# Redesigning a minibinder for an Acinetobacter DUF551 protein

The target is a DUF551 domain-containing protein from Acinetobacter, possibly one domain of it.

Target sequence: MGWISVDDRLPEIDKNCWRTDLPLYVLIDGFGVSMAYPAKWNDDPFCWIPANIMSHSGDKHPEVNDKNNLIGVTHWQPLPKPPKDKPL

Starting minibinder: SSFKEWLAYPPEDFTDEWIEDNIDIMILVIKAAKKQRKKKKNINKDLQEFAKHYESILKHYKKRKKQ

Predicted starting complex, target first:
């Protein structure tokens, strides 16, 4: 398990940052699994910024709004922690 | 950036416990990346990088399990 519904909660972003430093795994309705940055700029609504999608003319893309933010993210989950923090 | 630092962790440093706790998402990411490559469109570069890293991690894991 591990998928969190955007209807349940959204990822936290440090109040001094406009987006997270790492992308998260996202599930996009009609597209599938991808990666995106959660972002919030001042009083603007929370949004999902697409992470390094390589596209060419004629390719289908995940849907974005007029500000180039992802539409249709239904679930998210953080990247697993790397083992650097394992106890000894 | 933090993204590249994550990917720089040596695949052999991922313990069996870590892998077993995260195996479901690792497989899901690998499958999603393969699906993107088969379609040759909408390639998420970061997803491909994570999938390659996860494949290397699982290669070391499988090698250890044979011993």
């Amino acid at each position: 398990m591990g998928w969190i519904s955007v209807d349940d909660r959204l990822p936290e972003i440090d109040k001094n940052c406009w987006r997270t430093d790492l992308p998260l795994y996202v599930l996009i309705d009609g597209f599938g699994v991808s990666m995106a940055y959660p972002a919030k700029w001042n009083d603007d609504p929370f949004c999902w910024i697409p992470a390094n999608i390589m596209s060419h003319s004629g390719d289908k893309h995940p849907e974005v709004n007029d500000k180039n933010n992802l539409i249709g993210v239904t679930h998210w989950q953080p990247l697993p922690k790397p083992p650097k923090d394992k106890p000894l | 950036s933090s993204f590249k630092e994550w990917l720089a962790y040596p695949p052999e440093d991922f313990t069996d416990e870590w892998i077993e706790d995260n195996i479901d998402i690792m497989i899901l990411v690998i499958k999603a990346a393969k699906k993107q490559r088969k379609k040759k469109k909408n390639i998420n570069k970061d997803l491909q990088e994570f999938a390659k890293h996860y494949e290397s991690i699982l290669k070391h894991y499988k090698k250890r399990k044979k011993q």

Every structure and binding effect here is a model's prediction, a plausible guess rather than a measurement.

1. What happens if the binder's Phe50, in its third helix, changes to Met? Computed binding goes up sharply. The starting design has no reliable placement on the target, whereas this candidate settles with Met50 against the target's Tyr25, Met35 and Leu79. A flexible, nonpolar chain probably fits this hydrophobic patch better than a rigid ring. The candidate becomes the current lead.

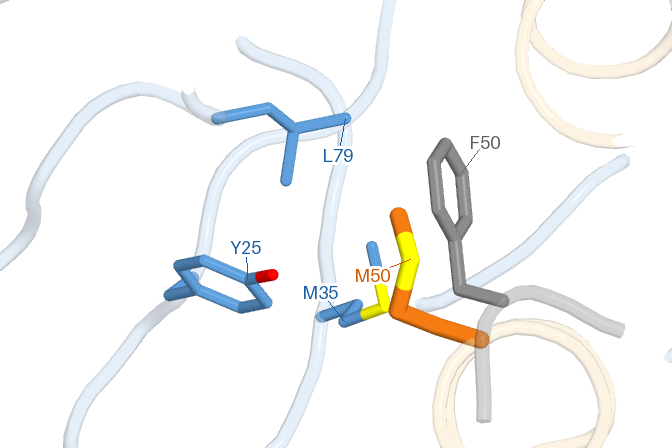
Phe50 to Met beside the target's Tyr25, Met35 and Leu79, with the old side chain in gray, the new one in orange and target residues in blue. Dashes in these pictures mark polar contacts in a single prediction; some don't hold up in repeat predictions, and the text doesn't count them.

2. How does Ala32 to Ile, in the binder's second helix, fare? It is predicted to be very damaging. Ala32 rests against the target's Val33, and with Ile there the model cannot place the binder with confidence. A branched side chain may need more room than this spot offers.

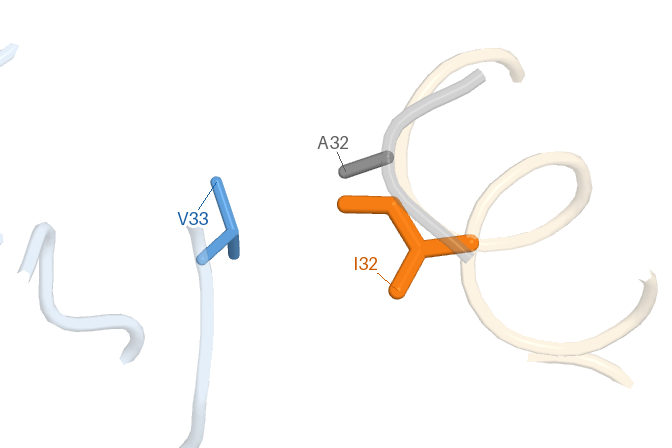
Ala32 to Ile, with the target's Val33.

3. What about changing the binder's Ala32 to Met? The calculation strongly disfavors it. Met32 keeps the contact with the target's Val33 and adds Gly32, but the binder's Gln36 and Asn42 both leave the target's Phe31, and Gln36 loses its hydrogen bond to Ser34. The longer side chain seems to nudge its neighbors off the surface.

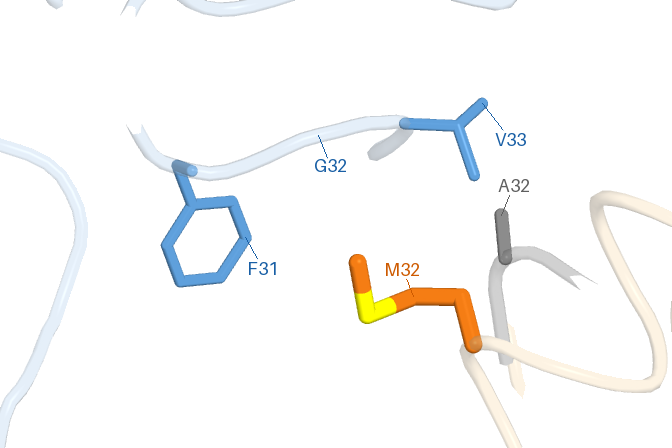
Ala32 to Met, with the target's Phe31, Gly32 and Val33.

4. What do Ile43 to Lys, in a binder loop, and Asp46 to Glu, in the third helix, do together? Computed binding goes down. Lys43 only grazes the target's Asn52, while Glu46 reaches past Ala51 to Pro23 and Met35, and the binder's Gln36 loses its bond to Ser34. Pushing a charge toward nonpolar residues could be costly, though either change might be responsible.

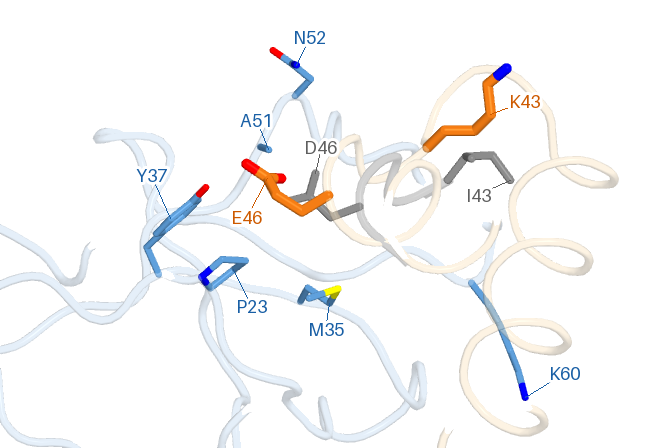
Asp46 to Glu and Ile43 to Lys, near the target's Pro23, Met35, Ala51 and Asn52.

5. How does the binder respond to Ala32 to Glu? The change is predicted to be damaging, though less so than Ile or Met. Glu32 still touches the target's Val33, but Gln36 lets go of Phe31 and Ser34, and the binder's Asn44 trades its hydrogen bond to the Met35 backbone for one to Ala51. Crowding again seems likely, although the contacts don't explain why Glu costs less.

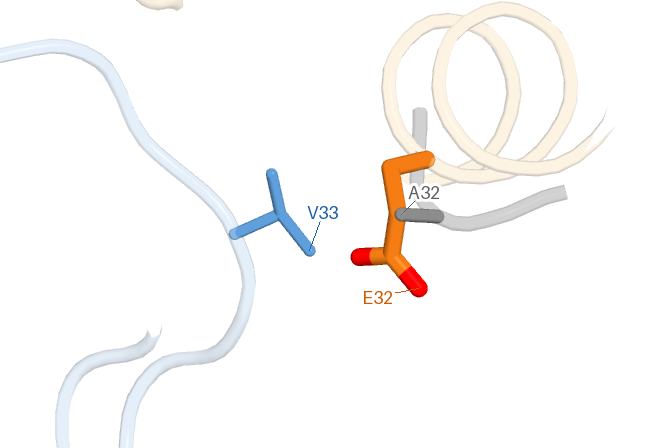
Ala32 to Glu, with the target's Val33.

6. What comes of Leu28 to Met, Asn42 to Tyr, Asn44 to Trp and Met50 to Lys in one binder? The calculation disfavors the set. Met28 lies against the target's Met1, Trp3 and Val33. Tyr42 exchanges Phe31 for Ile53 and Ser55, and Trp44 spreads over Phe31, Ile53 and their neighbors while preserving the hydrogen bonds to Ser34 and Met35. Lys50, however, loses Leu79 and only brushes Tyr25 and Met35. A charge in that greasy patch may outweigh the added packing, but it is not tested alone.

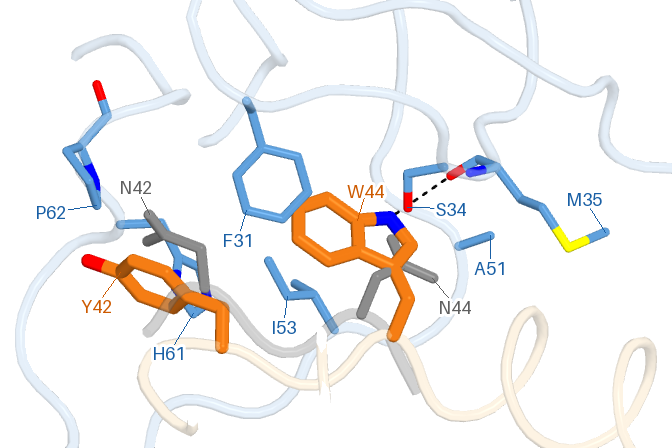
Asn44 to Trp and Asn42 to Tyr, among the target's Phe31, Ser34, Met35, Ile53, His61 and Pro62.

7. What if the binder takes Phe3 to Arg, Val29 to Ala, Ala32 to Pro and Gln36 to His? Computed binding drops steeply, and no dependable complex emerges. In the current lead, Phe3 in the first helix sits among the target's Leu22, Pro23, Met35 and Leu79, an awkward setting for a charge. Ala29 offers Tyr25 less surface than Val, proline tends to break helices, and His36 may not reproduce Gln's bond to Ser34. Any of these could contribute.

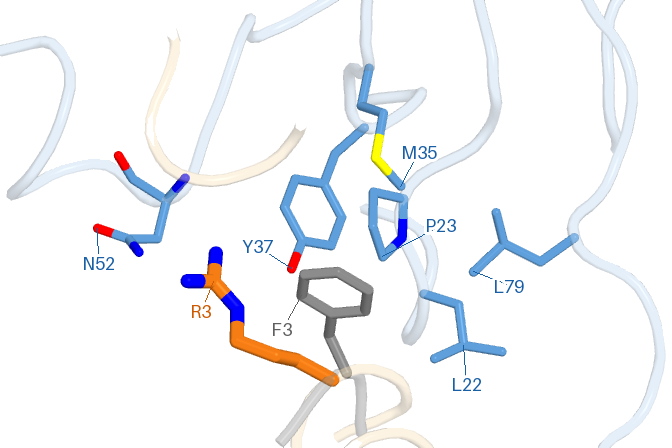
Phe3 to Arg, laid onto the earlier design's pose near the target's Leu22, Pro23, Met35 and Leu79.

8. How do the binder's Ala32 to Val and Asn44 to Tyr work as a pair? They are predicted to be highly damaging, leaving the binder's position uncertain. Tyr44 replaces a small loop residue that hydrogen-bonds to the target's Ser34 and the backbone of Met35. Val32 is a natural suspect too, since every larger residue tried alone opposite Val33 has lowered computed binding.

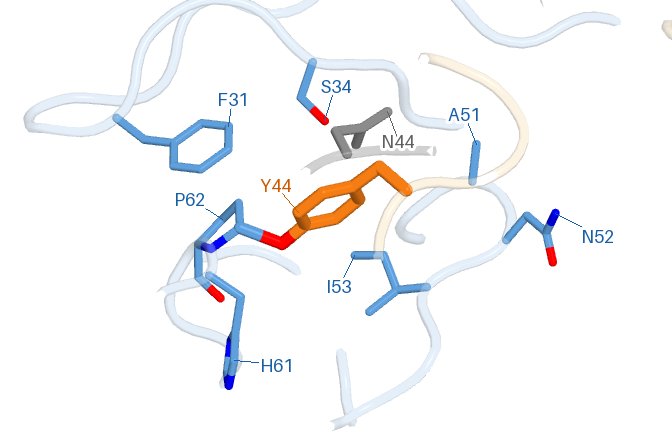
Asn44 to Tyr, with the target's Phe31, Ser34, Ala51 and Ile53.

9. What follows from Tyr9 to Gly, Phe14 to Ala, Asn44 to Ile and Lys45 to Met in the binder? The combination is predicted to be tolerated, with no clear gain. Gly9 gives up the target's Pro82, Pro83 and Lys84, while Ala14 still touches Pro83. Ile44 swaps its hydrogen bonds for packing against Pro50 and Ala51. Met45 meets Asn52 and Met54, and new backbone hydrogen bonds join binder positions 45 and 46 to Asn52 and Ala51. Gains and losses may cancel, and the current lead stays.

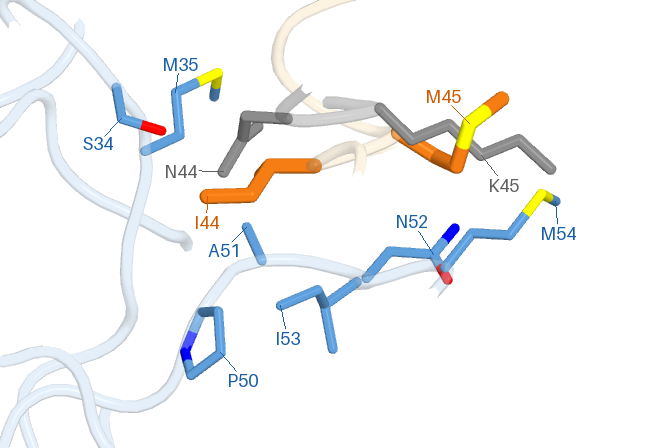
Asn44 to Ile and Lys45 to Met, near the target's Ser34, Met35, Pro50, Ala51, Asn52 and Met54.

10. What is the effect of Tyr9 to Gln with Asn44 to Asp, both in binder loops? The calculation strongly disfavors them. Gln9 retains only the target's Pro82. Asp44 keeps Asn's hydrogen bonds, yet the binder's Ala32 and Gln36 come away from Phe31, Val33 and Ser34. A negative charge might sit poorly here even with its bonds intact, but the two changes cannot be separated.

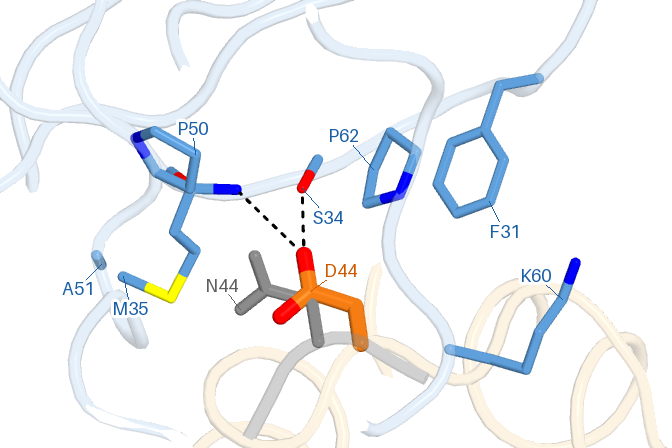
Asn44 to Asp, with the target's Phe31, Ser34 and Met35.

11. And the binder's Tyr9 to Asp on its own? Computed binding falls a long way, and the model finds no trustworthy arrangement. Tyr9 lies along the target's Pro82, Pro83 and Lys84, and proline rings suit a nonpolar partner better than a short acid. Still, Gly was tolerated here alongside other changes, and nearby lysines might have welcomed Asp, so the contacts explain this only partly.

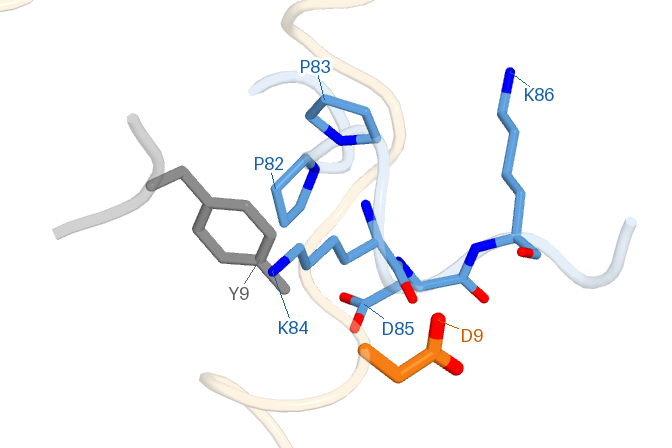
Tyr9 to Asp, laid onto the earlier design's pose beside the target's Pro82 through Lys86.

12. Where do Ser1 to Asp, Tyr9 to Met, Ile25 to Val and Asn44 to His leave the binder? They are predicted to be very damaging. Position 1 has no lasting contact either way, Met9 holds the target's Pro82 and Pro83 but not Lys84, and Val25 still meets Tyr25. His44 keeps the Ser34 bond and touches Phe31 and Ile53, but loses the bond to Met35. The binder's Gln36 and Leu47 also leave Ser34, suggesting a looser fit along that strand.

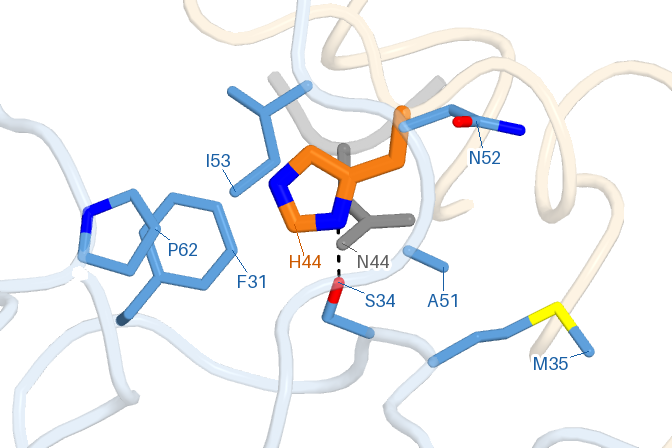
Asn44 to His, with the target's Phe31, Ser34, Met35 and Ile53.

13. What do the binder's loop changes Phe14 to Val and Asn42 to Glu bring? Computed binding goes down heavily, with no convincing placement left. Phe14 had covered the target's Pro83, and Asn42 had nestled against Phe31, His61 and Pro62. Since Ala14 was tolerated in another combination, the longer, charged Glu42 is the likelier cause, though that is an inference.

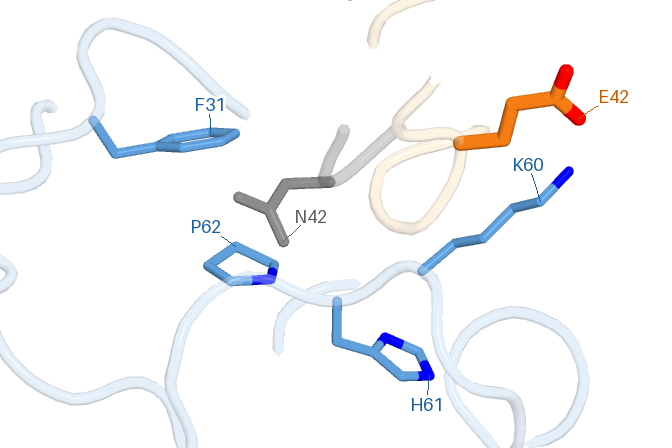
Asn42 to Glu, laid onto the earlier design's pose near the target's Phe31, Lys60, His61 and Pro62.

14. What happens with Pro10 to Thr, in a binder loop, and Val29 to Ile, in the second helix? The calculation favors this pair. Position 10 makes no steady contact before or after, and Ile29 leans on the target's Tyr25 just as Val did. The extra carbon may fill the space by that ring, or Thr may relax the loop; the contacts don't settle it. Both changes carry forward in the current lead.

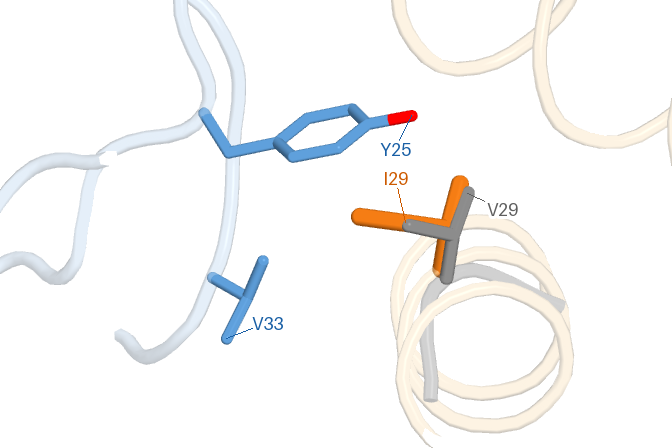
Val29 to Ile, with the target's Tyr25 and Val33.

15. How does Gln36 to Thr, in the binder's second helix, turn out? It is predicted to be severely damaging. Gln36 lies against the target's Phe31 and hydrogen-bonds to Ser34, whereas Thr36 holds on to neither, and the binder's Leu47 also slips off Ser34. Thr is probably too short to span the gap, and its branching is less suited to a helix.

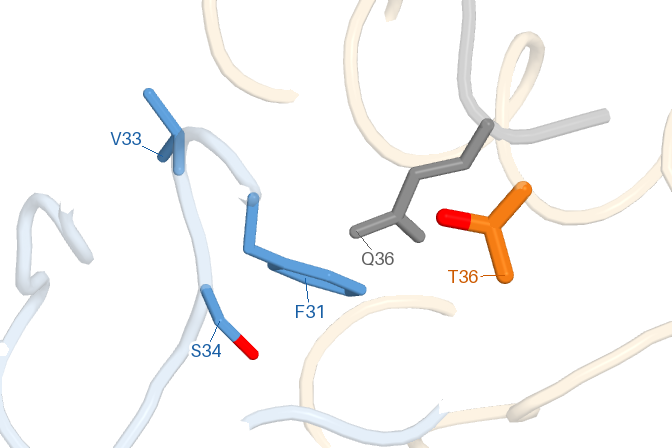
Gln36 to Thr, with the target's Phe31, Val33 and Ser34.

16. What if the binder gets Glu5 to Arg, Tyr9 to Ile, Lys41 to Leu and Asn42 to Ser? Computed binding goes up. Arg5 and the neighboring Trp6 now reach the target's Leu88, while Ile9 keeps Lys86 but leaves the prolines. Leu41 finds Phe31 and Lys60, where Lys had no steady partner. Asn42 only skimmed Phe31 in the current lead, but Ser42 tucks against Phe31 and His61 and hydrogen-bonds to Ser55 and the Lys60 backbone. The binder's Ile43 also forms a backbone bond with Met54. This snugger loop may make up for Gln36 losing its Ser34 bond, though no change is isolated. All four carry forward in the current lead.

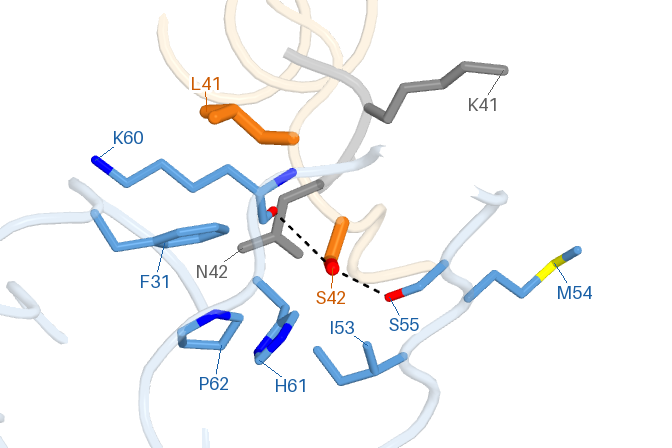
Asn42 to Ser and Lys41 to Leu, among the target's Phe31, Met54, Ser55, Lys60 and His61.

17. How do the binder's Phe3 to Leu and Ile43 to Val compare? They are predicted to be tolerated, with computed binding about level. Leu3 holds the target's Leu22 and Pro23 but no longer reaches Met35 or Leu79, while the binder's Leu47 picks up Tyr25. Val43 preserves the bond to Met54, as expected for a link made through the backbone. The current lead is kept.

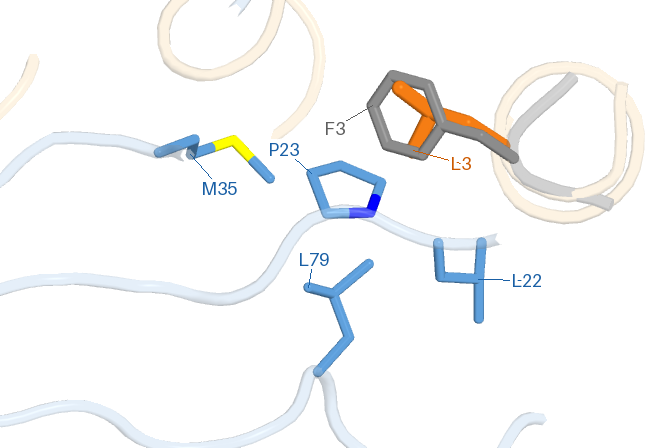
Phe3 to Leu, with the target's Leu22, Pro23, Met35 and Leu79.

18. What results from Ser2 to Ala, Ile9 to Glu, Leu28 to Tyr and Ala32 to Val in the binder? The calculation disfavors them by a wide margin. Ala2 cannot make Ser's hydrogen bond to the target's Asp21, Glu9 leaves Lys86 and merely grazes Pro82, and Tyr28 trades Trp3 for Met1. Val32 still meets Val33. The binder's Arg5, Trp6 and Asp13 lose their packing on Leu88 and Lys86, so a weaker hold on the target's tail may share the blame with crowding at position 32.

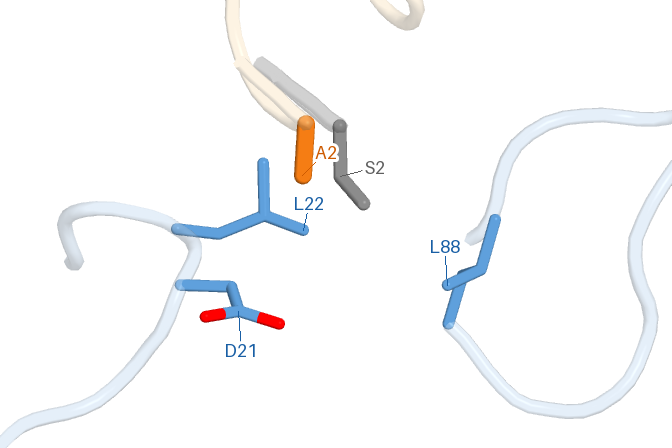
Ser2 to Ala, with the target's Asp21, Leu22 and Leu88.

The best design overall is candidate 16, with a confidently modelled interface and far better predicted binding than the start. It carries Glu5 to Arg, Tyr9 to Ile, Pro10 to Thr, Val29 to Ile, Lys41 to Leu, Asn42 to Ser and Phe50 to Met.

Final sequence: SSFKRWLAITPEDFTDEWIEDNIDIMILIIKAAKKQRKKKLSINKDLQEMAKHYESILKHYKKRKKQ

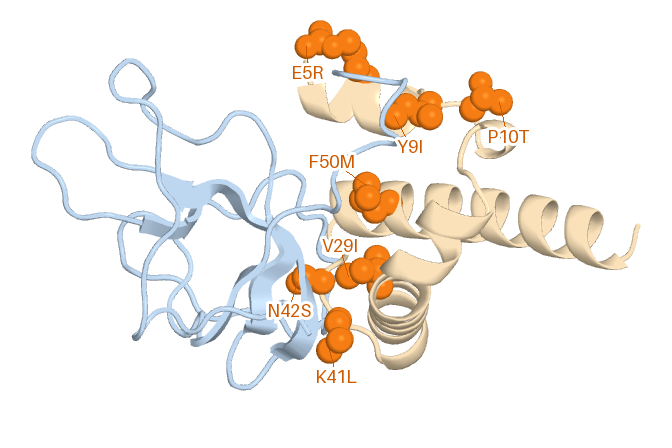
The whole final complex, with the target in pale blue, the binder in pale orange and side chains that differ from the start as orange spheres.

So what does this target want? The predictions favor nonpolar side chains over its Tyr25, Met35 and Leu79 patch: flexible Met at binder position 50, Ile at 25 and 29, and Phe or Leu at 3. Opposite the target's Val33, they favor keeping position 32 as small as Ala. At 36 they prefer long, polar Gln to Thr, although its bond to Ser34 appears dispensable.

In the binder's 40 to 45 stretch, the favored arrangement has Leu41 on the target's Phe31, a small hydrogen-bonding Ser42, neutral Asn44 bonded to Ser34 and Met35, and backbone pairing with Asn52, Met54 and Lys60. Toward the binder's start, Ser2 bonds to the target's Asp21, aromatic Trp6, Phe14 and Trp18 cover its proline-rich tail, and Asp13 forms a salt bridge with Lys86.

The predictions argue most clearly against anything larger than Ala at 32, Thr at 36 and Asp at 9. Positive charges at 3 or 50 and acids at 42 or 44 also look unwise, though those appear only in combination with other changes.